# Side-chain changes in a minibinder against a DUF4912 protein

The starting design is a 92-residue minibinder aimed at a DUF4912 domain-containing protein from Dethiobacter alkaliphilus.

Target sequence: MTACQHIRENAMHLMVQTPYTLFAYWDVTPEYLELAKSSLPGEHFGLQIRLVRETAEGAEIADTLSIPSQEIKGRTYFSRQNPYNAYYAELGLSYQGGFFTLLRSAPVITPPAGKATKHLMPKSTTESHRKDTSGSQLVPDSLPFAYSPAENKGSRGD

Starting design: MRRRFEFEIEVEEISDSLQELLPEGREVPAFRYSNEEKGLRIELRLRRISENRLRLSMDVEASGNVEEALEFALEILRNFLRFLRRRRRRRR

The predicted pose of the binder on its target:
Amino acid sequence: MTACQHIRENAMHLMVQTPYTLFAYWDVTPEYLELAKSSLPGEHFGLQIRLVRETAEGAEIADTLSIPSQEIKGRTYFSRQNPYNAYYAELGLSYQGGFFTLLRSAPVITPPAGKATKHLMPKSTTESHRKDTSGSQLVPDSLPFAYSPAENKGSRGD
Amino acid sequence: MRRRFEFEIEVEEISDSLQELLPEGREVPAFRYSNEEKGLRIELRLRRISENRLRLSMDVEASGNVEEALEFALEILRNFLRFLRRRRRRRR
């Protein structure tokens, strides 16, 4: 069942925008963040998001974004990624050369790069036309509620 | 090396936001630390047994200095427990 669909806090979501671009959304509570920071002795770096690419040889870091610690809710895009690859995102703290993970998204797979399935989109200059570009990018195939980071440990993101 | 520690603790109050992370009866990861250079992984999992009782399970994996890894993991655990048992206001 969709056990965590009603919980919006302490979640990280990753969605495919195009074969080359992913969209991430996160929301972490101040208390959970404080719990994490209080658990680590000494000084630590601020909040970071890691985009992880899963390959046959293992997981690798595809991108890293540092965010201010007061930006506990937000969204971002990750561009120039590989088509037909599996990804997940992690929100966490960089600490003494390691990484302290707070939230992890469900995995997603970027579609293959192909011209057989696409219209060429508008070339450019009508950046103000938000109504017509409602962005019908696909949500992950899996049930989004089943992959709440609060519960989702090692299910598909291995 | 791999070592597992398991405890049950009693806490006075768990905030609503943390309770949403800890549905009763379900074990969830509270945090994971990894450091490839040191060959160190620590995972702390929590299960809420009842309104004010938690069961904790901490796994420590170390390929380097085991004593240093265990001391670090236990310090993290002590700080984590201090935060959870911290006296708070009566209201959420």

All structures and binding effects described here come from computation rather than experiment.

The binder's second strand runs alongside a target strand, with binder Arg32 and Ser34 forming backbone hydrogen bonds to target Thr101 and Phe99. Between them, binder Tyr33 lies against target Tyr95, Gly98, Phe99 and Phe100. The binder's second helix presents Phe72, Phe80 and Phe83 to a surface that includes target Leu35, Ser38 and Pro41, while its first helix sits near target Glu31 and Tyr32. Mutations are always in the binder, and each variant is compared with the best design so far.

## 1. Leu18Ile

Leu18Ile is predicted to bind better. In the first helix, leucine only grazes target Glu31 and Leu35, and isoleucine grazes just Glu31. The pose shifts, however, bringing binder Phe31 against target Tyr32, Leu35 and Ala36, while binder Ala30 loses its backbone hydrogen bond to target Tyr32. The benefit probably comes indirectly, through this reseating. Ile18 is carried forward.

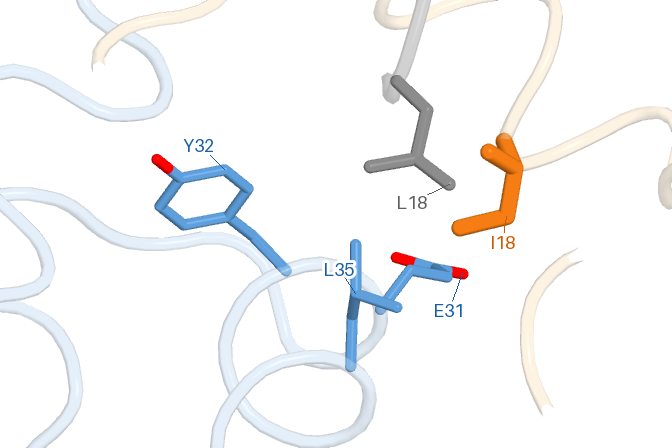
Leu18Ile near target Glu31, Tyr32 and Leu35, with the old side chain gray, the new one orange and target residues blue. Dashes in these pictures mark polar contacts in a single prediction; the discussion ignores those that don't recur across predictions.

## 2. Tyr33Ile

With Tyr33Ile, the design is predicted to bind far worse. Isoleucine at this strand position still reaches target Tyr95 and Phe100, but gives up Gly98, Phe99 and the hydrogen bond to the Tyr95 backbone. A short, branched side chain apparently cannot replace the tyrosine's broad ring and hydroxyl. Tyr33 stays.

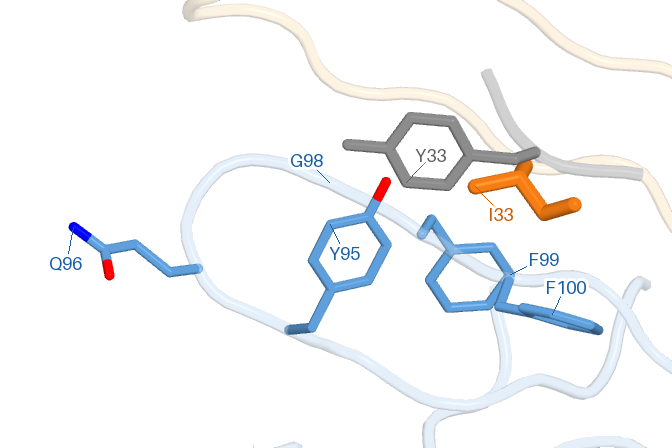
Tyr33Ile beside target Tyr95, Gly98, Phe99 and Phe100.

## 3. Ile76Phe

Ile76Phe, in the second helix, is predicted to bind far worse. Isoleucine only brushes target Ser39, Leu40 and Pro41, whereas the ring presses against Ser39, Leu40 and Phe100. Yet the pose moves, and binder Phe31 loses target Leu102. The added bulk may gain local contact at the expense of the wider fit, and Ile76 is retained.

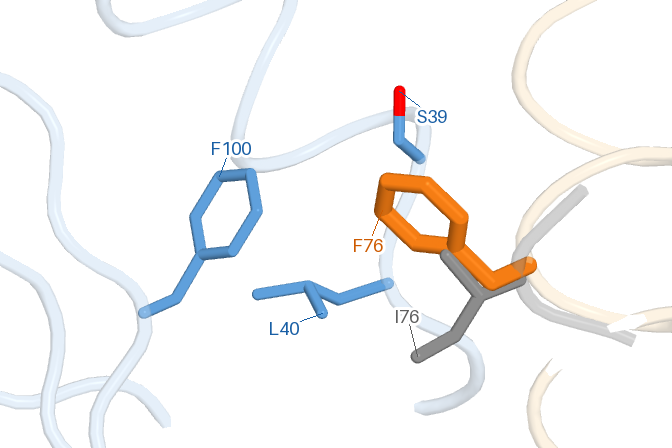
Ile76Phe near target Ser39, Leu40 and Phe100, with the old binder superimposed on the new pose.

## 4. Val28Leu

The loop mutation Val28Leu is predicted to bind better. Valine hardly reaches target Tyr32, but the longer leucine rests against it, plausibly covering more of its nonpolar ring. Binder Pro29 also meets target Leu103, and binder Tyr33 adds hydrogen bonds to the backbone of target Gln96 and Gly98, although binder Phe72 loses target Pro41. Leu28 joins Ile18 in the best design so far.

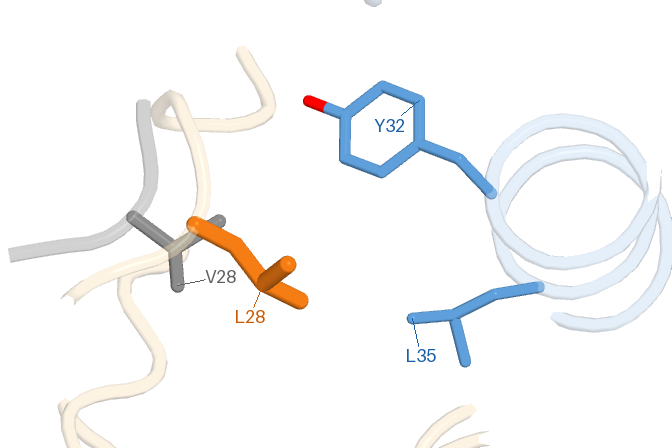
Val28Leu beside target Tyr32 and Leu35.

## 5. Glu20Arg

Glu20Arg is predicted to bind about as well as the best design so far. The glutamate, in the first helix, has no lasting contact with the target, while arginine forms a salt bridge with target Glu31. Surface salt bridges often yield little because water competes for both charges, and binder Leu84 also loses target Leu35. The mutation is not kept.

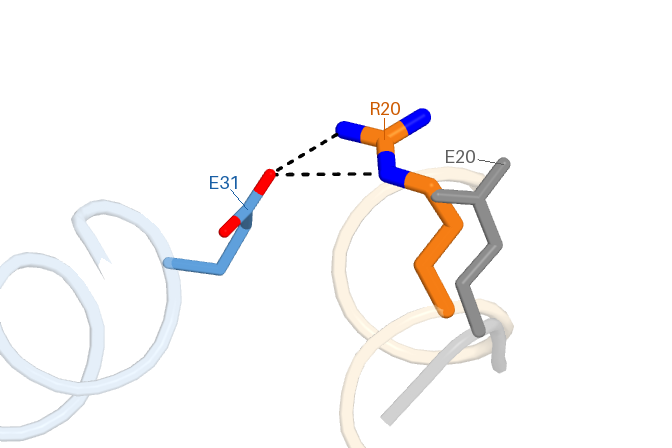
Glu20Arg near target Glu31.

## 6. Phe83Tyr

Predicted binding is essentially unchanged by Phe83Tyr. Either ring in the second helix lies against target Glu34, Leu35 and Ser38, and the added hydroxyl finds no hydrogen-bond partner on the target. A new contact between binder Pro29 and target Asn10 brings no evident gain. Phe83 remains.

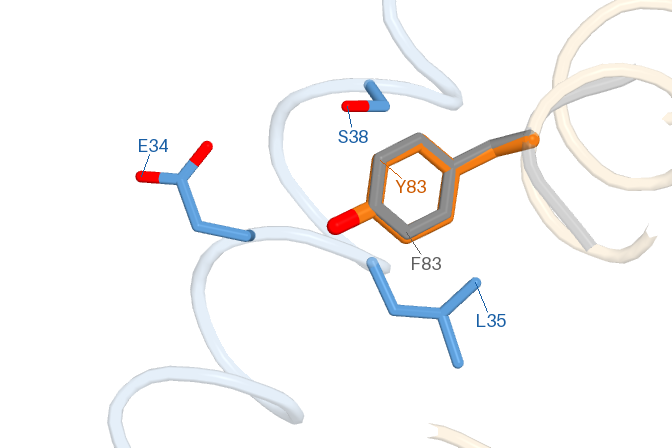
Phe83Tyr against target Glu34, Leu35 and Ser38, with the old binder overlaid on the new pose.

## 7. Ile76Asp

The Ile76Asp variant is predicted to bind far worse. In the best design so far, Ile76 now touches target Leu40. With aspartate, no reliable binding pose emerges, so the new contacts cannot be read. A charge beside this nonpolar residue would probably be costly to strip of water. Isoleucine stays.

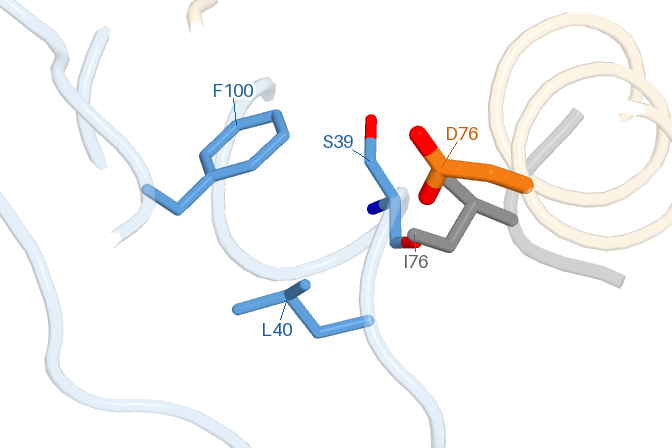
Ile76Asp near target Ser39, Leu40 and Phe100.

## 8. Ile76His

Ile76His is predicted to bind worse. Histidine keeps contact with target Leu40, also touches Ser39 and hydrogen-bonds to its backbone. Elsewhere on the helix, binder Glu75 loses target Pro41 and binder Leu84 loses target Leu35. Like phenylalanine, this ring may be too bulky for the helix to sit well. It is set aside.

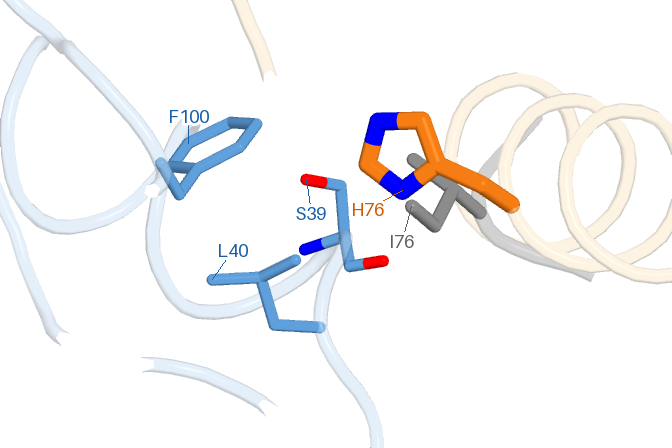
Ile76His beside target Ser39, Leu40 and Phe100.

## 9. Leu28Phe

With Leu28Phe, the binder is predicted to bind worse. Both side chains meet target Tyr32, but neighboring binder Pro29 now loses its backbone hydrogen bond to that tyrosine and its contact with target Leu103. Leucine seems to offer enough reach without unsettling the loop, and it is retained.

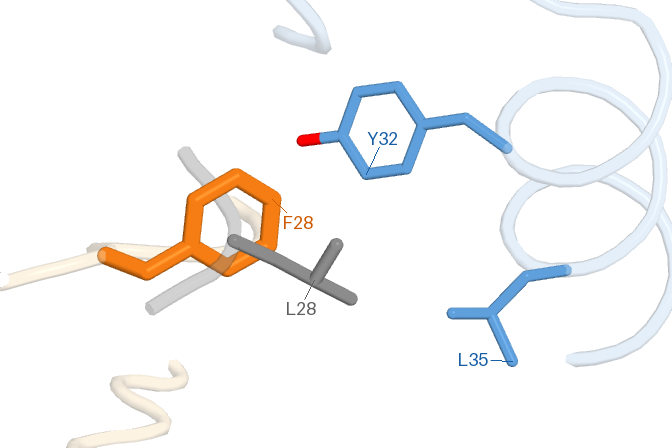
Leu28Phe next to target Tyr32 and Leu35.

## 10. Phe31Met + Glu75Gln + Ile76Val

Together, Phe31Met + Glu75Gln + Ile76Val leave predicted binding about the same. On the binder's strand, methionine preserves the ring's contacts with target Tyr32, Leu35, Ala36 and Phe100, but not Leu102. On the helix, glutamine touches target Pro41 as glutamate did, and valine meets target Ser39 instead of Leu40. These conservative changes appear tolerable as a set, though individual effects could cancel. None is kept.

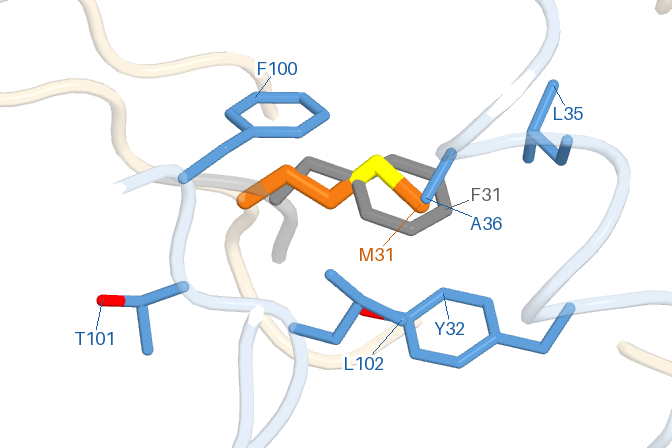
Phe31Met among target Tyr32, Leu35, Ala36, Phe100 and Leu102.

## 11. Leu21Asn + Leu28Ile + Phe31Tyr

The combination Leu21Asn + Leu28Ile + Phe31Tyr is predicted to bind far worse. Beforehand, binder Leu21 touches target Glu31, binder Leu28 covers target Tyr32, and binder Phe31 occupies a largely nonpolar patch. Afterward, the binder cannot be placed with any certainty. A buried hydroxyl at position 31 could be unfavorable, but the loss cannot be assigned to any single mutation. All are discarded.

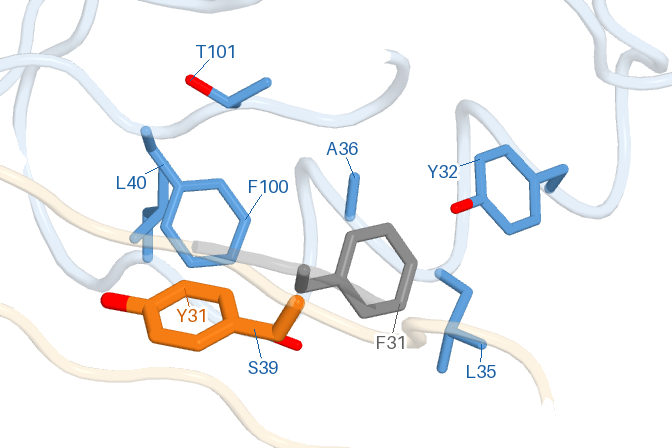
Phe31Tyr near target Tyr32, Leu35, Ala36 and Phe100, with the variant superimposed on the earlier design's pose.

## 12. Ile76Gln

Ile76Gln is predicted to bind far worse. Where isoleucine sits against target Leu40, glutamine only skims Ser39, Leu40 and Pro41. Binder Phe72 also loses target Gln96, and binder Glu75 loses target Pro41. Taken with the other substitutions here, this suggests a site suited to a compact, nonpolar side chain. Ile76 stays.

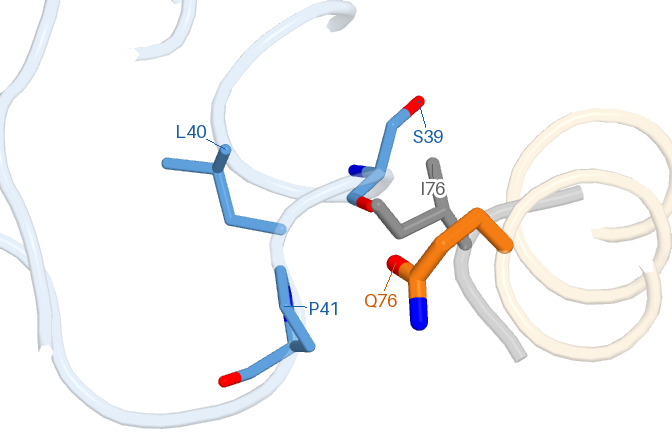
Ile76Gln near target Ser39, Leu40 and Pro41.

## 13. Leu84Phe

Leu84Phe makes little difference to predicted binding. Both residues contact target Leu35 from the second helix, so the larger ring finds no additional partner. Binder Ser17 gains target Glu31, while binder Phe83 loses target Ser38. The mutation is not carried forward.

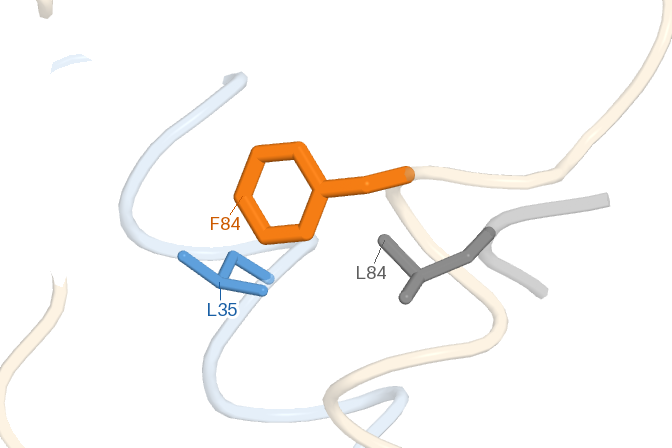
Leu84Phe beside target Leu35.

## 14. Leu21Gln + Phe31Leu + Leu84Met

The variant Leu21Gln + Phe31Leu + Leu84Met is predicted to bind better. In the first helix, Gln21 trades leucine's contact with target Glu31 for hydrogen bonds to target Asn10 and Thr29, polar loop residues that suit an amide. Binder Leu31 keeps target Tyr32, Ala36, Phe100 and Leu102 but releases Leu35, which binder Met84 only grazes.

Elsewhere, binder Phe72 regains target Pro41 and binder Asn79 hydrogen-bonds to the backbone of target Ser39, while binder Ile76 loses target Leu40. The new hydrogen bonds may contribute, but no mutation is tested alone. All three are carried forward.

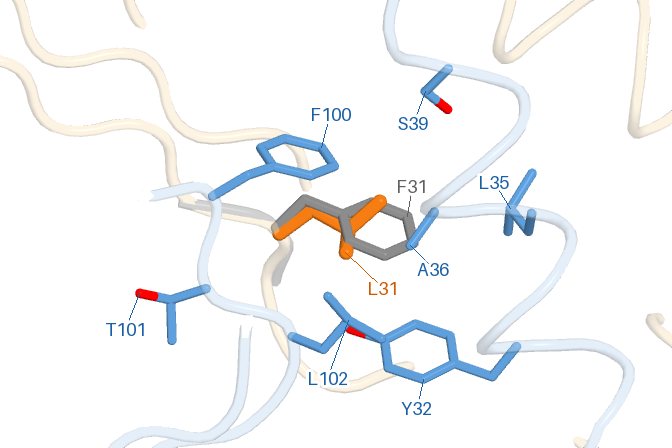
Phe31Leu among target Tyr32, Leu35, Ala36, Phe100 and Leu102.

## 15. Phe83Glu

With Phe83Glu, predicted binding holds roughly steady. Glutamate still touches target Leu35 and Ser38, but replaces the ring's contact with target Glu34 by a nearby like charge. The contacts do not explain why this costs so little, though exposure to water may soften the repulsion. Phe83 is kept.

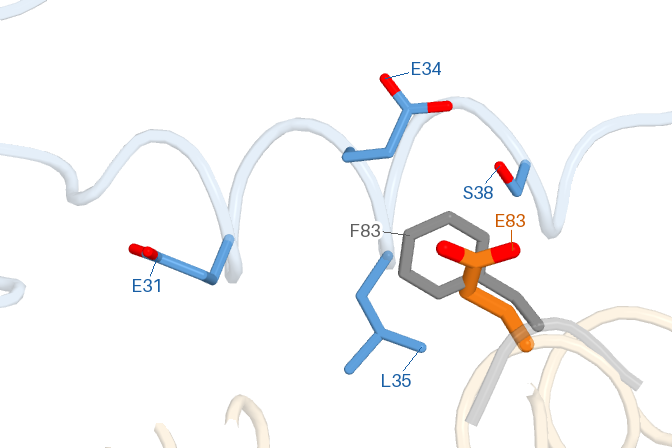
Phe83Glu near target Glu31, Glu34, Leu35 and Ser38.

## The resulting design

The best design overall is variant 14, carrying Leu18Ile + Leu21Gln + Val28Leu + Phe31Leu + Leu84Met. It is predicted to bind far better than the starting design, and its interface is modelled with confidence.

Final design: MRRRFEFEIEVEEISDSIQEQLPEGRELPALRYSNEEKGLRIELRLRRISENRLRLSMDVEASGNVEEALEFALEILRNFLRFMRRRRRRRR

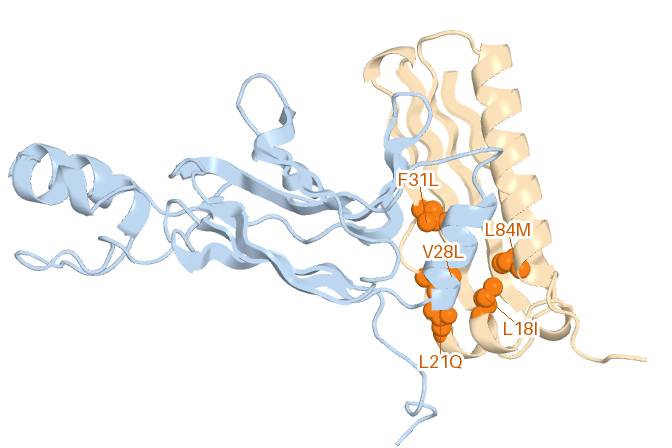
The whole final complex, with the target pale blue, the binder pale orange and side chains that differ from the start as orange spheres.

## What this target wants from a binder

The predictions favor a binder strand paired with target Phe99 and Thr101, presenting tyrosine at position 33 to the surface around target Tyr95 and Phe100. Beside target Tyr32, they favor leucine at binder position 28 over valine or phenylalanine. Binder position 31 appears to suit a nonpolar side chain, with leucine and methionine both accommodated in combinations. Isoleucine at binder position 18 seems to help seat the interface, and glutamine at 21 reaches target Asn10 and Thr29, though its separate contribution is unknown.

On the binder's second helix, Phe72, Glu75, Asn79 and Phe80 meet the target from Leu35 to Pro41. Among them, position 76 is sensitive despite its slight contact, and the predictions favor keeping it compact and nonpolar. Binder positions 83 and 84 are more permissive, and a salt bridge from position 20 offers no clear gain. The changes to avoid are isoleucine in place of Tyr33, extra bulk at 28, and rings, amides or negative charge at 76.